# Reshaping a nanobody against a polymer-forming protein

An arginine, long and positively charged, sits in a loop just beyond a strand rich in valine and isoleucine. Together with the nearby N-terminus, they form the site studied here on the target, a polymer-forming protein from the Rhizobium/Agrobacterium group.

Target sequence: MDQHIGDLIVTDVTIVSRHVTGLTHVKPGGNLIASGGLSGGLKIEAGANAVVSGEVGRNIHNEGNLVLSGNVLGRILGPGSVIKSAEASVSGDDRPLTS

Starting binder, a 123-residue nanobody: DVQLVESGGGLVQPGGSLRLSCAASGFTVNDYLMGWFRQAPGKEREFIGAIIEGSDDTFYAVSVKGRFTISRDNSKNTLYLQMNSLRPEDTAVYYCAAERTGVISSPPEHAYWGQGTLVTVSS

In silico complex, binder last:
Amino acid sequence: MDQHIGDLIVTDVTIVSRHVTGLTHVKPGGNLIASGGLSGGLKIEAGANAVVSGEVGRNIHNEGNLVLSGNVLGRILGPGSVIKSAEASVSGDDRPLTS
Amino acid sequence: DVQLVESGGGLVQPGGSLRLSCAASGFTVNDYLMGWFRQAPGKEREFIGAIIEGSDDTFYAVSVKGRFTISRDNSKNTLYLQMNSLRPEDTAVYYCAAERTGVISSPPEHAYWGQGTLVTVSS
């Protein structure tokens, strides 16, 4: 099965069900739904939304709206809104997903 | 070797319902991120919705949410789109897609496509 190699720019509704190896960057107007792995981290600009049930390597830099039920290896940073489920985890270890 | 064949399009009245099928060969639909798209004359191809490989999780564009339902029948290797409460603006050629890398956007970059089936919603 293939995966997305490199960065992913999200400007509308975008579904991720497998891995993105680079940085996932959600710009204003973007709506990310990610059940796969975001190996290079996630950046959410103001006016952007992300629903994340998969794993995130590195950090989430959030200036928008994040709903998290998955696991983040790094930290969640920035002033954006975060709704975290009870099963979500944030490890604080800024590293990419290894596989 | 890989094919997607849409069917079930036709003429329907506003408020009516229609069920589209997307029969797949050369791969297993449950292993791929599958999506429905449509293209009205003179417009760009528009994302309708998707179903996640290996699960029943579905996602829809705002324009169709609550009216359209995506499902998958693994025994027939077929993807479905149930369209209810149809409106004239739903008139388009409808396409199914199998996305190879697990990323569906509008438009997806790495997808197999069907030939499309025409849906006309008119009085």
């Amino acid at each position: 099965m293939d995966q997305h190699i490199g960065d992913l720019i999200v400007t509308d509704v975008t579904i991720v069900s497998r891995h993105v190896t680079g940085l996932t960057h959600v710009k204003p107007g973007g709506n990310l739904i990610a059940s796969g792995g975001l190996s290079g981290g996630l950046k959410i600009e103001a006016g952007a939304n992300a629903v994340v049930s998969g794993e995130v390597g590195r950090n989430i830099h959030n200036e928008g709206n994040l709903v998290l039920s998955g696991n983040v290896l790094g930290r969640i940073l920035g002033p954006g809104s975060v709704i975290k489920s009870a099963e979500a985890s944030v490890s604080g270890d800024d590293r990419p997903l290894t596989s | 070797d890989v094919q997607l064949v849409e069917s079930g399009g036709g003429l329907v009245q506003p408020g009516g319902s229609l069920r589209l099928s997307c029969a797949a060969s050369g791969f297993t639909v449950n292993d791929y991120l599958m999506g429905w798209f449509r293209q009205a004359p003179g417009k760009e191809r528009e994302f309708i919705g998707a179903i996640i490989e290996g699960s029943d999780d579905t996602f829809y564009a705002v324009s169709v949410k609550g009216r359209f339902t995506i499902s998958r029948d693994n025994s027939k290797n077929t993807l479905y789109l149930q369209m209810n409460s149809l409106r004239p603006e739903d008139t388009a050629v409808y396409y199914c897609a199998a996305e190879r890398t697990g990323v569906i956007s509008s438009p997806p970059e790495h997808a197999y496509w069907g030939q499309g089936t025409l849906v006309t919603v008119s009085s």

Every structure and binding effect described here is computed rather than measured. Numbering runs sequentially along each chain and follows no antibody scheme.

In the starting model, the binder's third complementarity-determining loop, CDR3, forms backbone hydrogen bonds with target Ile15 and Ser17. Binder Leu33, Phe47 and Phe59 gather around target Ile15, while binder Glu53 pairs with the arginine, target Arg18. Each trial alters the best design so far, called the incumbent, and is judged against it.

## Trial 1: E53D/V103A

Compared with the incumbent, E53D/V103A is predicted to bind far worse. In CDR2, Glu53 hydrogen-bonds to target Ser17 and forms a salt bridge with Arg18, while Val103 in CDR3 rests against target His4 and Leu8. Both substitutions shorten a side chain, and the variant has no reliable placement on the target. Lost packing is a possible cause, but the paired change cannot establish it.

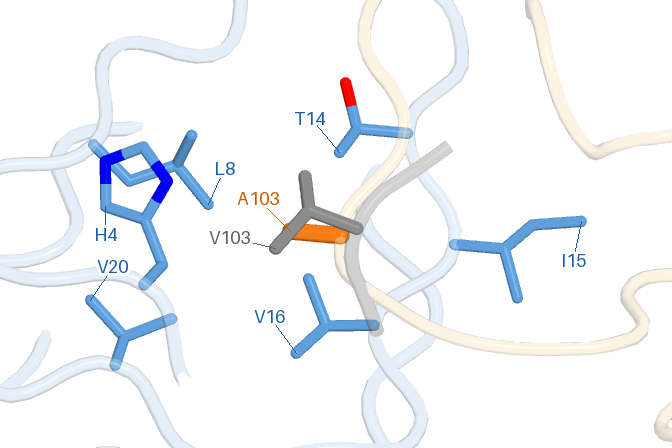
V103A is shown with the old side chain in gray, the new one in orange, and target residues including His4, Leu8 and Val16 in blue. In every panel, a dashed line is a polar contact in that particular model; the text goes by what most predictions agree on, which may be fewer bonds.

## Trial 2: L33Y

If the binder is given L33Y, it is expected to bind far worse. Leu33 in CDR1 lies against target Ile15 and Ser17, whereas the tyrosine variant cannot be positioned with confidence. A rigid ring tipped with a hydroxyl may be too bulky for the space that leucine fills.

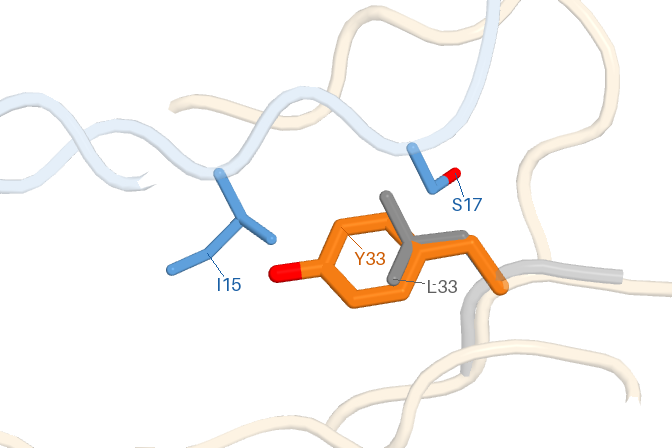
L33Y is overlaid on the earlier design's pose, beside target Ile15 and Ser17.

## Trial 3: Y32R/E53D

With Y32R/E53D, the modelled binder appears to hold the target far less tightly. Tyr32 in CDR1 originally touches target Met1, and binder Glu53 engages target Ser17 and Arg18. The new contacts are uncertain. Replacing an aromatic ring with a positive charge near an arginine-bearing site could be unfavorable, although neither substitution is tested alone here.

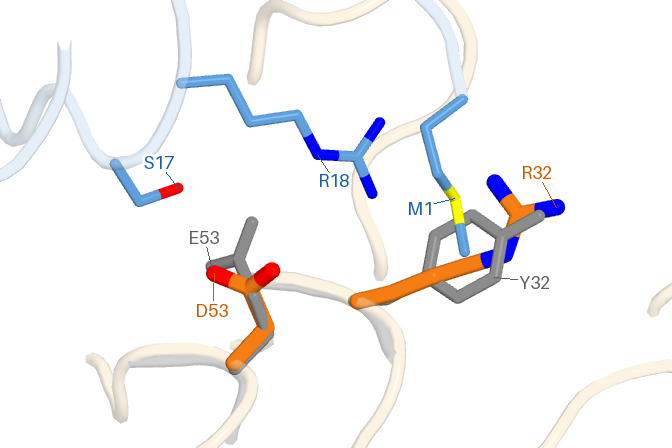
Y32R/E53D is laid onto the earlier design's pose, with target Met1, Ser17 and Arg18.

## Trial 4: D31E/Y32T

D31E/Y32T makes the binder's predicted affinity worse. These CDR1 neighbors have different jobs: Asp31 hydrogen-bonds through its backbone to target Arg18, and Tyr32 leans on target Met1. Glutamate preserves the charge, but threonine offers much less surface than tyrosine. That loss may matter, though the variant gives no dependable structure in which to check.

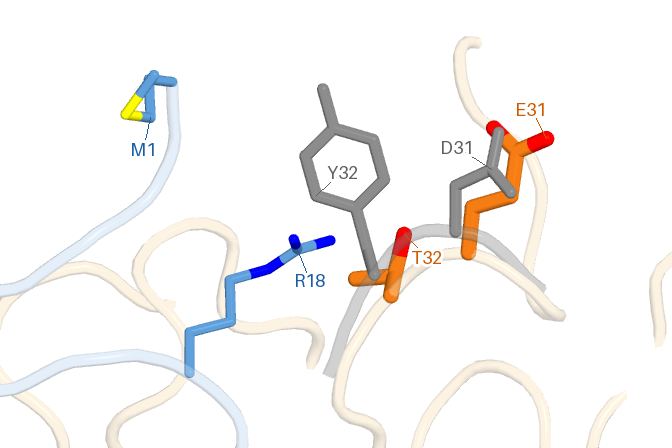
D31E/Y32T appears alongside target Met1 and Arg18.

## Trial 5: R100Y/G102E

Following R100Y/G102E, computed binding is greatly reduced. Both CDR3 residues use their backbones in the incumbent, Arg100 bonding to target Arg18 and Gly102 to target Ser17. The variant finds no convincing pose. Glycine lets a chain approach its partner closely, so glutamate may crowd the contact, but the tyrosine could also contribute.

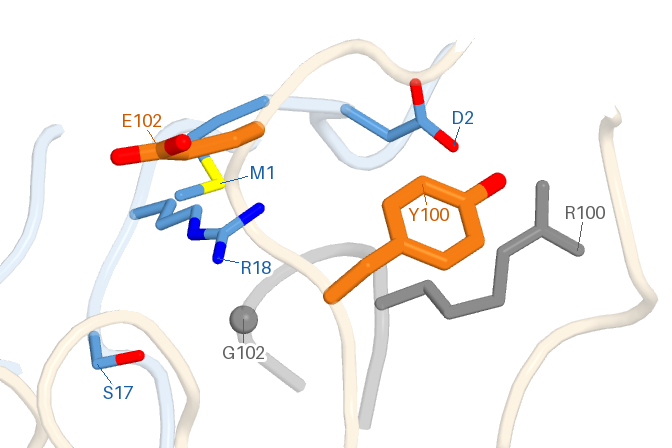
R100Y/G102E is superimposed on the earlier design's pose, near target Met1, Asp2, Ser17 and Arg18.

## Trial 6: I104L

Against the incumbent, still the starting design, I104L is predicted to bind better. This CDR3 position keeps its backbone hydrogen bond with target Ile15. Elsewhere, binder Ser106 gains a backbone pairing with target Val13 and binder Glu53 settles against target Arg18, while binder Phe59 loses touch with target Ile15.

Leucine is the same size as isoleucine but branches farther from the backbone, which may help the loop lie along the target strand. I104L is carried forward.

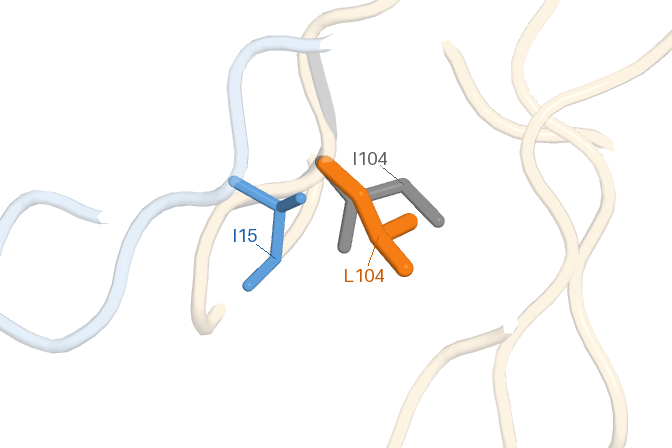
I104L is shown next to target Ile15.

## Trial 7: E53L/V103W

Given E53L/V103W, the binder is expected to bind far worse. Leucine cannot reproduce the hydrogen bond and salt bridge that binder Glu53 makes with target Ser17 and Arg18. Tryptophan, meanwhile, is much larger than the valine lodged against target His4 and Leu8. Either mismatch could be responsible, and no trustworthy pose emerges to distinguish them.

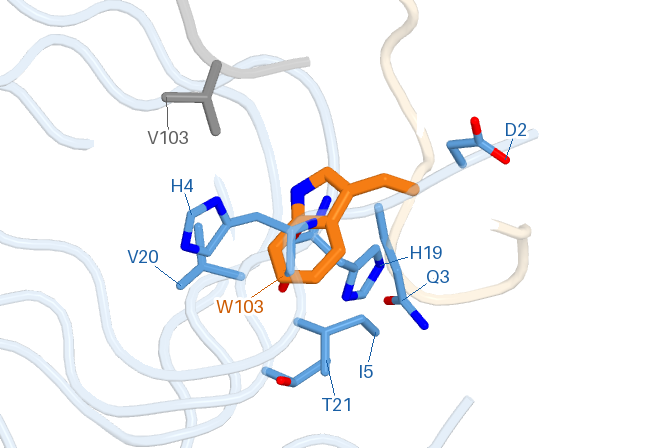
V103W is overlaid on the earlier design's pose, among target residues including Gln3, His4, Ile5 and His19.

## Trial 8: E53K

With E53K, the binder appears far less tightly bound in the prediction. The negative charge that pairs with target Arg18, beside the hydrogen bond to Ser17, becomes positive. The variant's placement is uncertain, but trading attraction for repulsion is a plausible explanation. Because it comes alone, this substitution points directly to position 53.

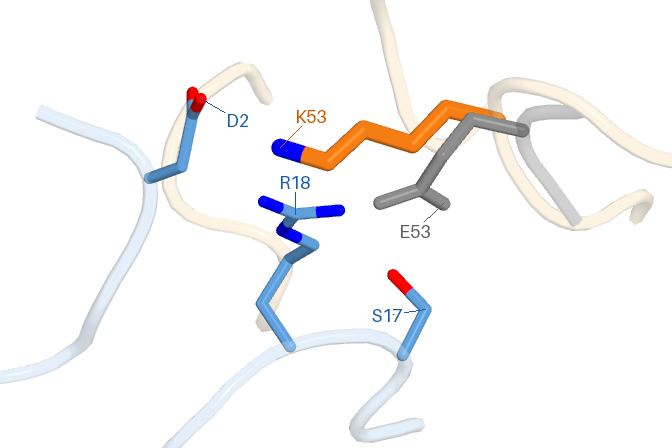
E53K is drawn with target Asp2, Ser17 and Arg18.

## Trial 9: P107N

P107N makes predicted binding better. Neither proline nor asparagine at this CDR3 position contacts the target consistently, and the only change noted elsewhere is that binder Glu53 stops packing against target Arg18, while keeping its salt bridge. The contacts do not explain the gain, though removing proline's ring might relax the loop. P107N joins I104L in the incumbent.

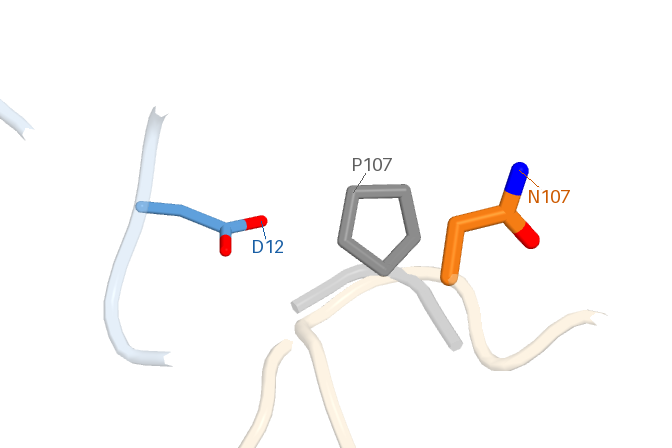
P107N is shown with target Asp12.

## Trial 10: G102A

Following G102A, modelled binding falls sharply. Binder Gly102 pairs backbone to backbone with target Ser17, and adding just a methyl group leaves the complex without a dependable arrangement. This suggests either very little room or a backbone shape that glycine adopts most easily.

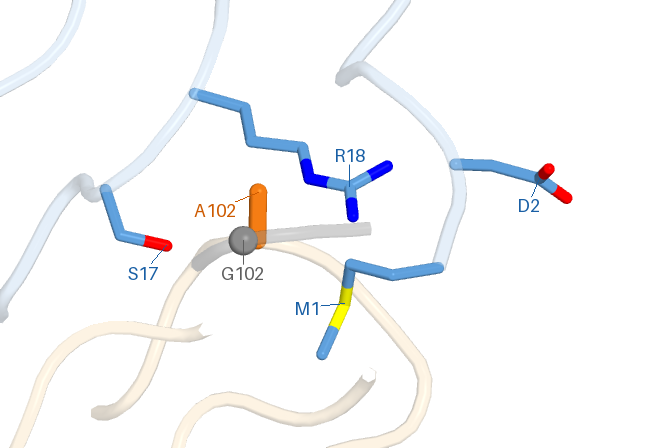
G102A appears among target Met1, Asp2, Ser17 and Arg18.

## Trial 11: L33F

Relative to the incumbent, L33F is predicted to bind far worse. Phenylalanine touches target Ile15 and Ser17 just as leucine does. Binder Gly102 even adds a hydrogen bond to target Ser17, and binder Val103 reaches target Val16, so the contacts do not account for the loss. Taken with L33Y, the result suggests that an aromatic ring fits poorly here, with or without a hydroxyl.

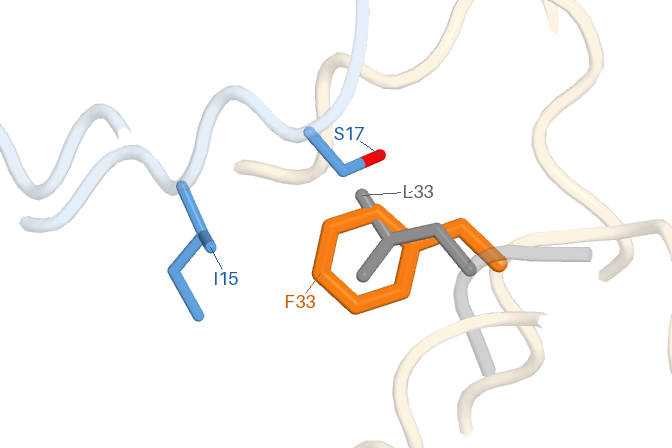
L33F is shown beside target Ile15 and Ser17.

## Trial 12: G102S

If the binder receives G102S, it is expected to bind far worse. The backbone pairing with target Ser17 can no longer be assigned, because the variant's position is unclear. Serine offers a hydrogen-bonding group that alanine lacks, yet both fare badly, which implies that simply having a side chain is costly here.

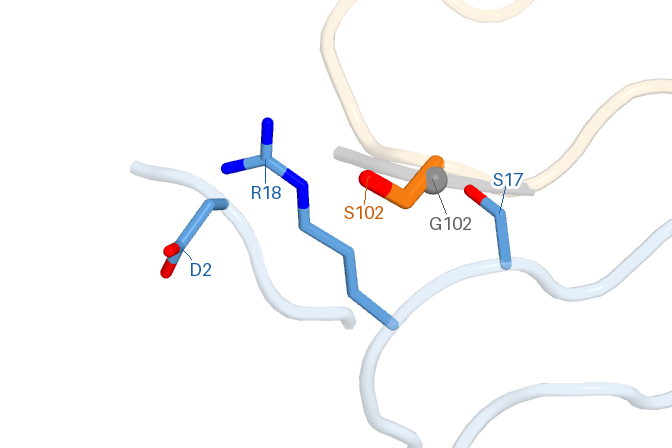
G102S is drawn with target Asp2, Ser17 and Arg18.

## Trial 13: I52S

With I52S, the modelled binder appears to bind less tightly. Ile52 in CDR2 presses against target Ser17, whereas serine only grazes target Ser17 and Ser35. The smaller side chain probably leaves the interface less well filled. A polar target residue does not necessarily call for a polar partner.

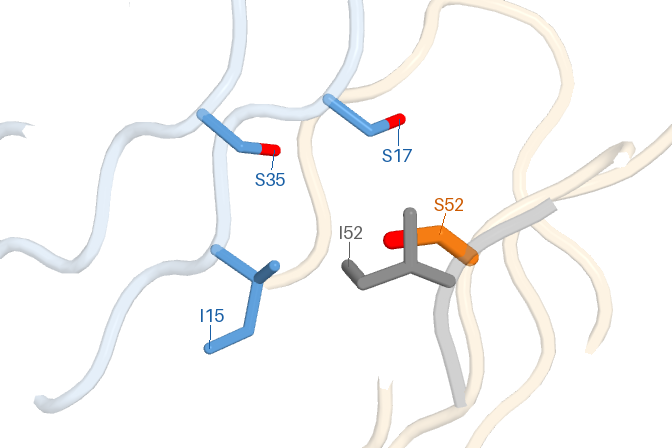
I52S appears with target Ile15, Ser17 and Ser35.

## Trial 14: L104G

L104G makes the computed affinity far worse. Binder Leu104 shares a backbone hydrogen bond with target Ile15, and although glycine could in principle do the same, the variant cannot be placed reliably. Removing the side chain may loosen the loop and sacrifice hydrophobic burial. Even a backbone contact can depend on the side chain that supports it.

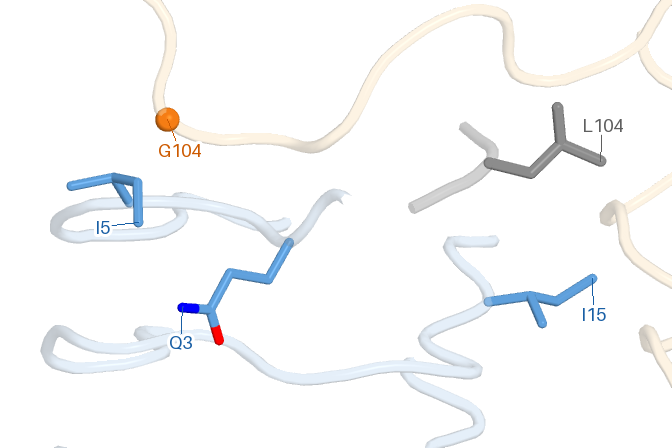
L104G is laid onto the earlier design's pose, with target Gln3, Ile5 and Ile15.

## Trial 15: E53D/F59W

Following E53D/F59W, predicted binding is enhanced. In CDR2, Asp53 retains the hydrogen bond to target Ser17 and the salt bridge with Arg18. Binder Trp59 covers target Ile15 and Ile33, as phenylalanine does in the incumbent, and also extends to target Val13.

The broader ring plausibly suits this hydrophobic face, but neither substitution can be credited alone. Aspartate is evidently tolerated in this setting, which shifts suspicion toward V103A and Y32R in trials 1 and 3. Both E53D and F59W are carried forward.

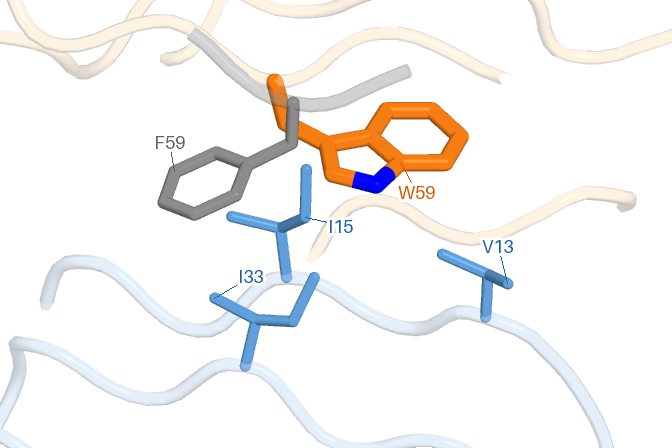
F59W is shown with target Val13, Ile15 and Ile33.

## Trial 16: L33N/G102S

Set against the new incumbent, L33N/G102S is predicted to bind far worse. Binder Asn33 still touches target Ile15, and binder Ser102 keeps the backbone bond to target Ser17 while also meeting Arg18. Elsewhere, binder Tyr32 gains contact with target Met1, and binder Glu99 gains a hydrogen bond to target Ser17 and a salt bridge with Arg18.

However, binder Trp59 parts from target Ile15, and binder Thr101 from target Gln3. The new polar contacts may not repay the disturbed packing. Since G102S is already damaging alone, the share due to asparagine is unknown.

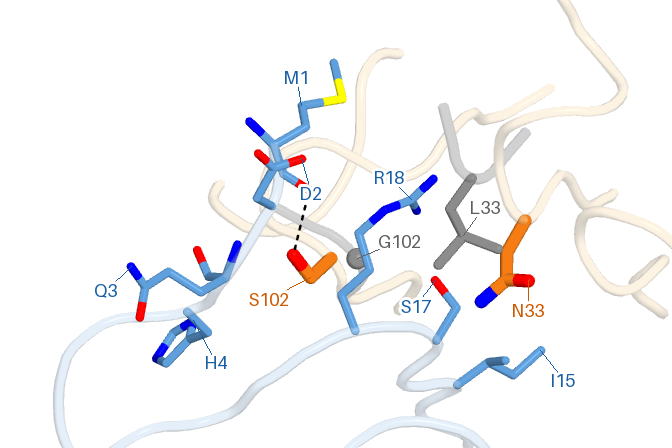
L33N/G102S appears with target residues including Met1, Gln3, Ile15, Ser17 and Arg18.

## Trial 17: G102Y/N107D

Given G102Y/N107D, the binder is expected to bind far worse. Binder Tyr102 lies against target Asp2 and Arg18 but lacks glycine's backbone bond to target Ser17. At binder position 107, a faint contact with target Asp12 gives way to no consistent contact. Binder Val103 gains target Val16, while binder Thr101 loses target Gln3.

The lost backbone pairing is a likely cause, given how other replacements of this glycine fare, though repulsion between the new aspartate and target Asp12 may add to it.

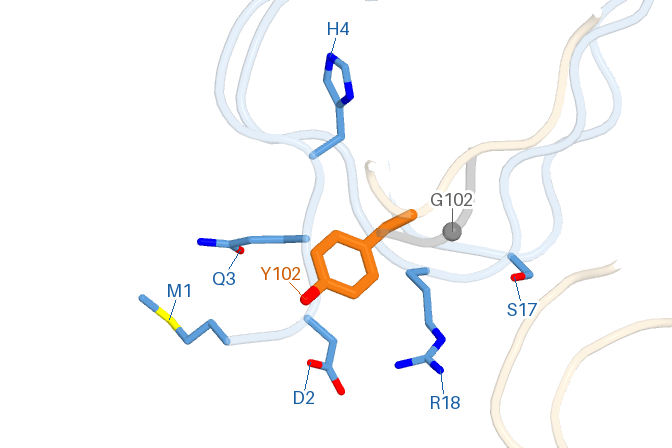
G102Y is drawn among target residues including Asp2, Gln3, Ser17 and Arg18.

## What this target wants from a binder

The best design overall comes from trial 15 and carries E53D/F59W/I104L/P107N. It is predicted to bind far better than the starting nanobody, and its interface is modelled with confidence.

Final sequence: DVQLVESGGGLVQPGGSLRLSCAASGFTVNDYLMGWFRQAPGKEREFIGAIIDGSDDTWYAVSVKGRFTISRDNSKNTLYLQMNSLRPEDTAVYYCAAERTGVLSSNPEHAYWGQGTLVTVSS

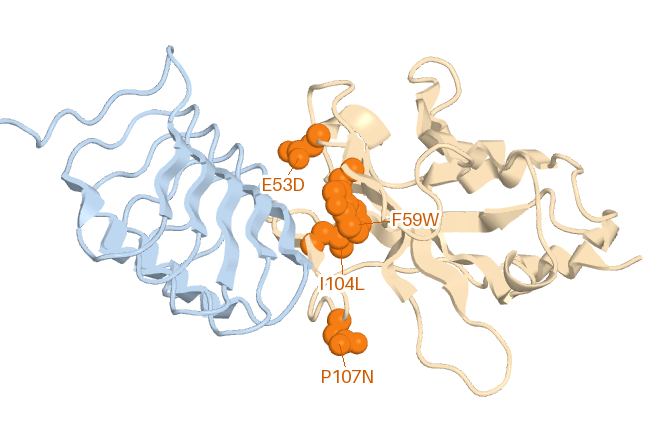
The whole final complex shows the target in pale blue and the binder in pale orange, with side chains that differ from the start as orange spheres.

The predictions favor a CDR3 that pairs its backbone with the target's, joining binder Gly102 to target Ser17 and binder Leu104 to target Ile15. Glycine is preferred at 102, and leucine beats both isoleucine and glycine at 104. Around them, binder Arg100 and Thr101 meet the target's N-terminus, Val103 fits against target His4 and Leu8, Ser105 touches target Thr14, and Ser106 engages target Asp12. Asparagine is favored over proline at 107, possibly through loop shape.

On the target's hydrophobic face, the models favor aliphatic Leu33 from the binder against target Ile15, alongside framework Phe47, which is untested. A broad aromatic residue at binder position 59 spans target Val13, Ile15 and Ile33. At the target's Ser17 and Arg18, they favor an acidic side chain at binder position 53, with isoleucine preferred to serine at 52.

The predictions argue against adding a side chain at 102, removing the one at 104, placing an aromatic ring at 33 or reversing the charge at 53. Extra contacts are no guarantee of better predicted binding, and the favored designs keep the backbone pairing, hydrophobic fit and salt bridge together.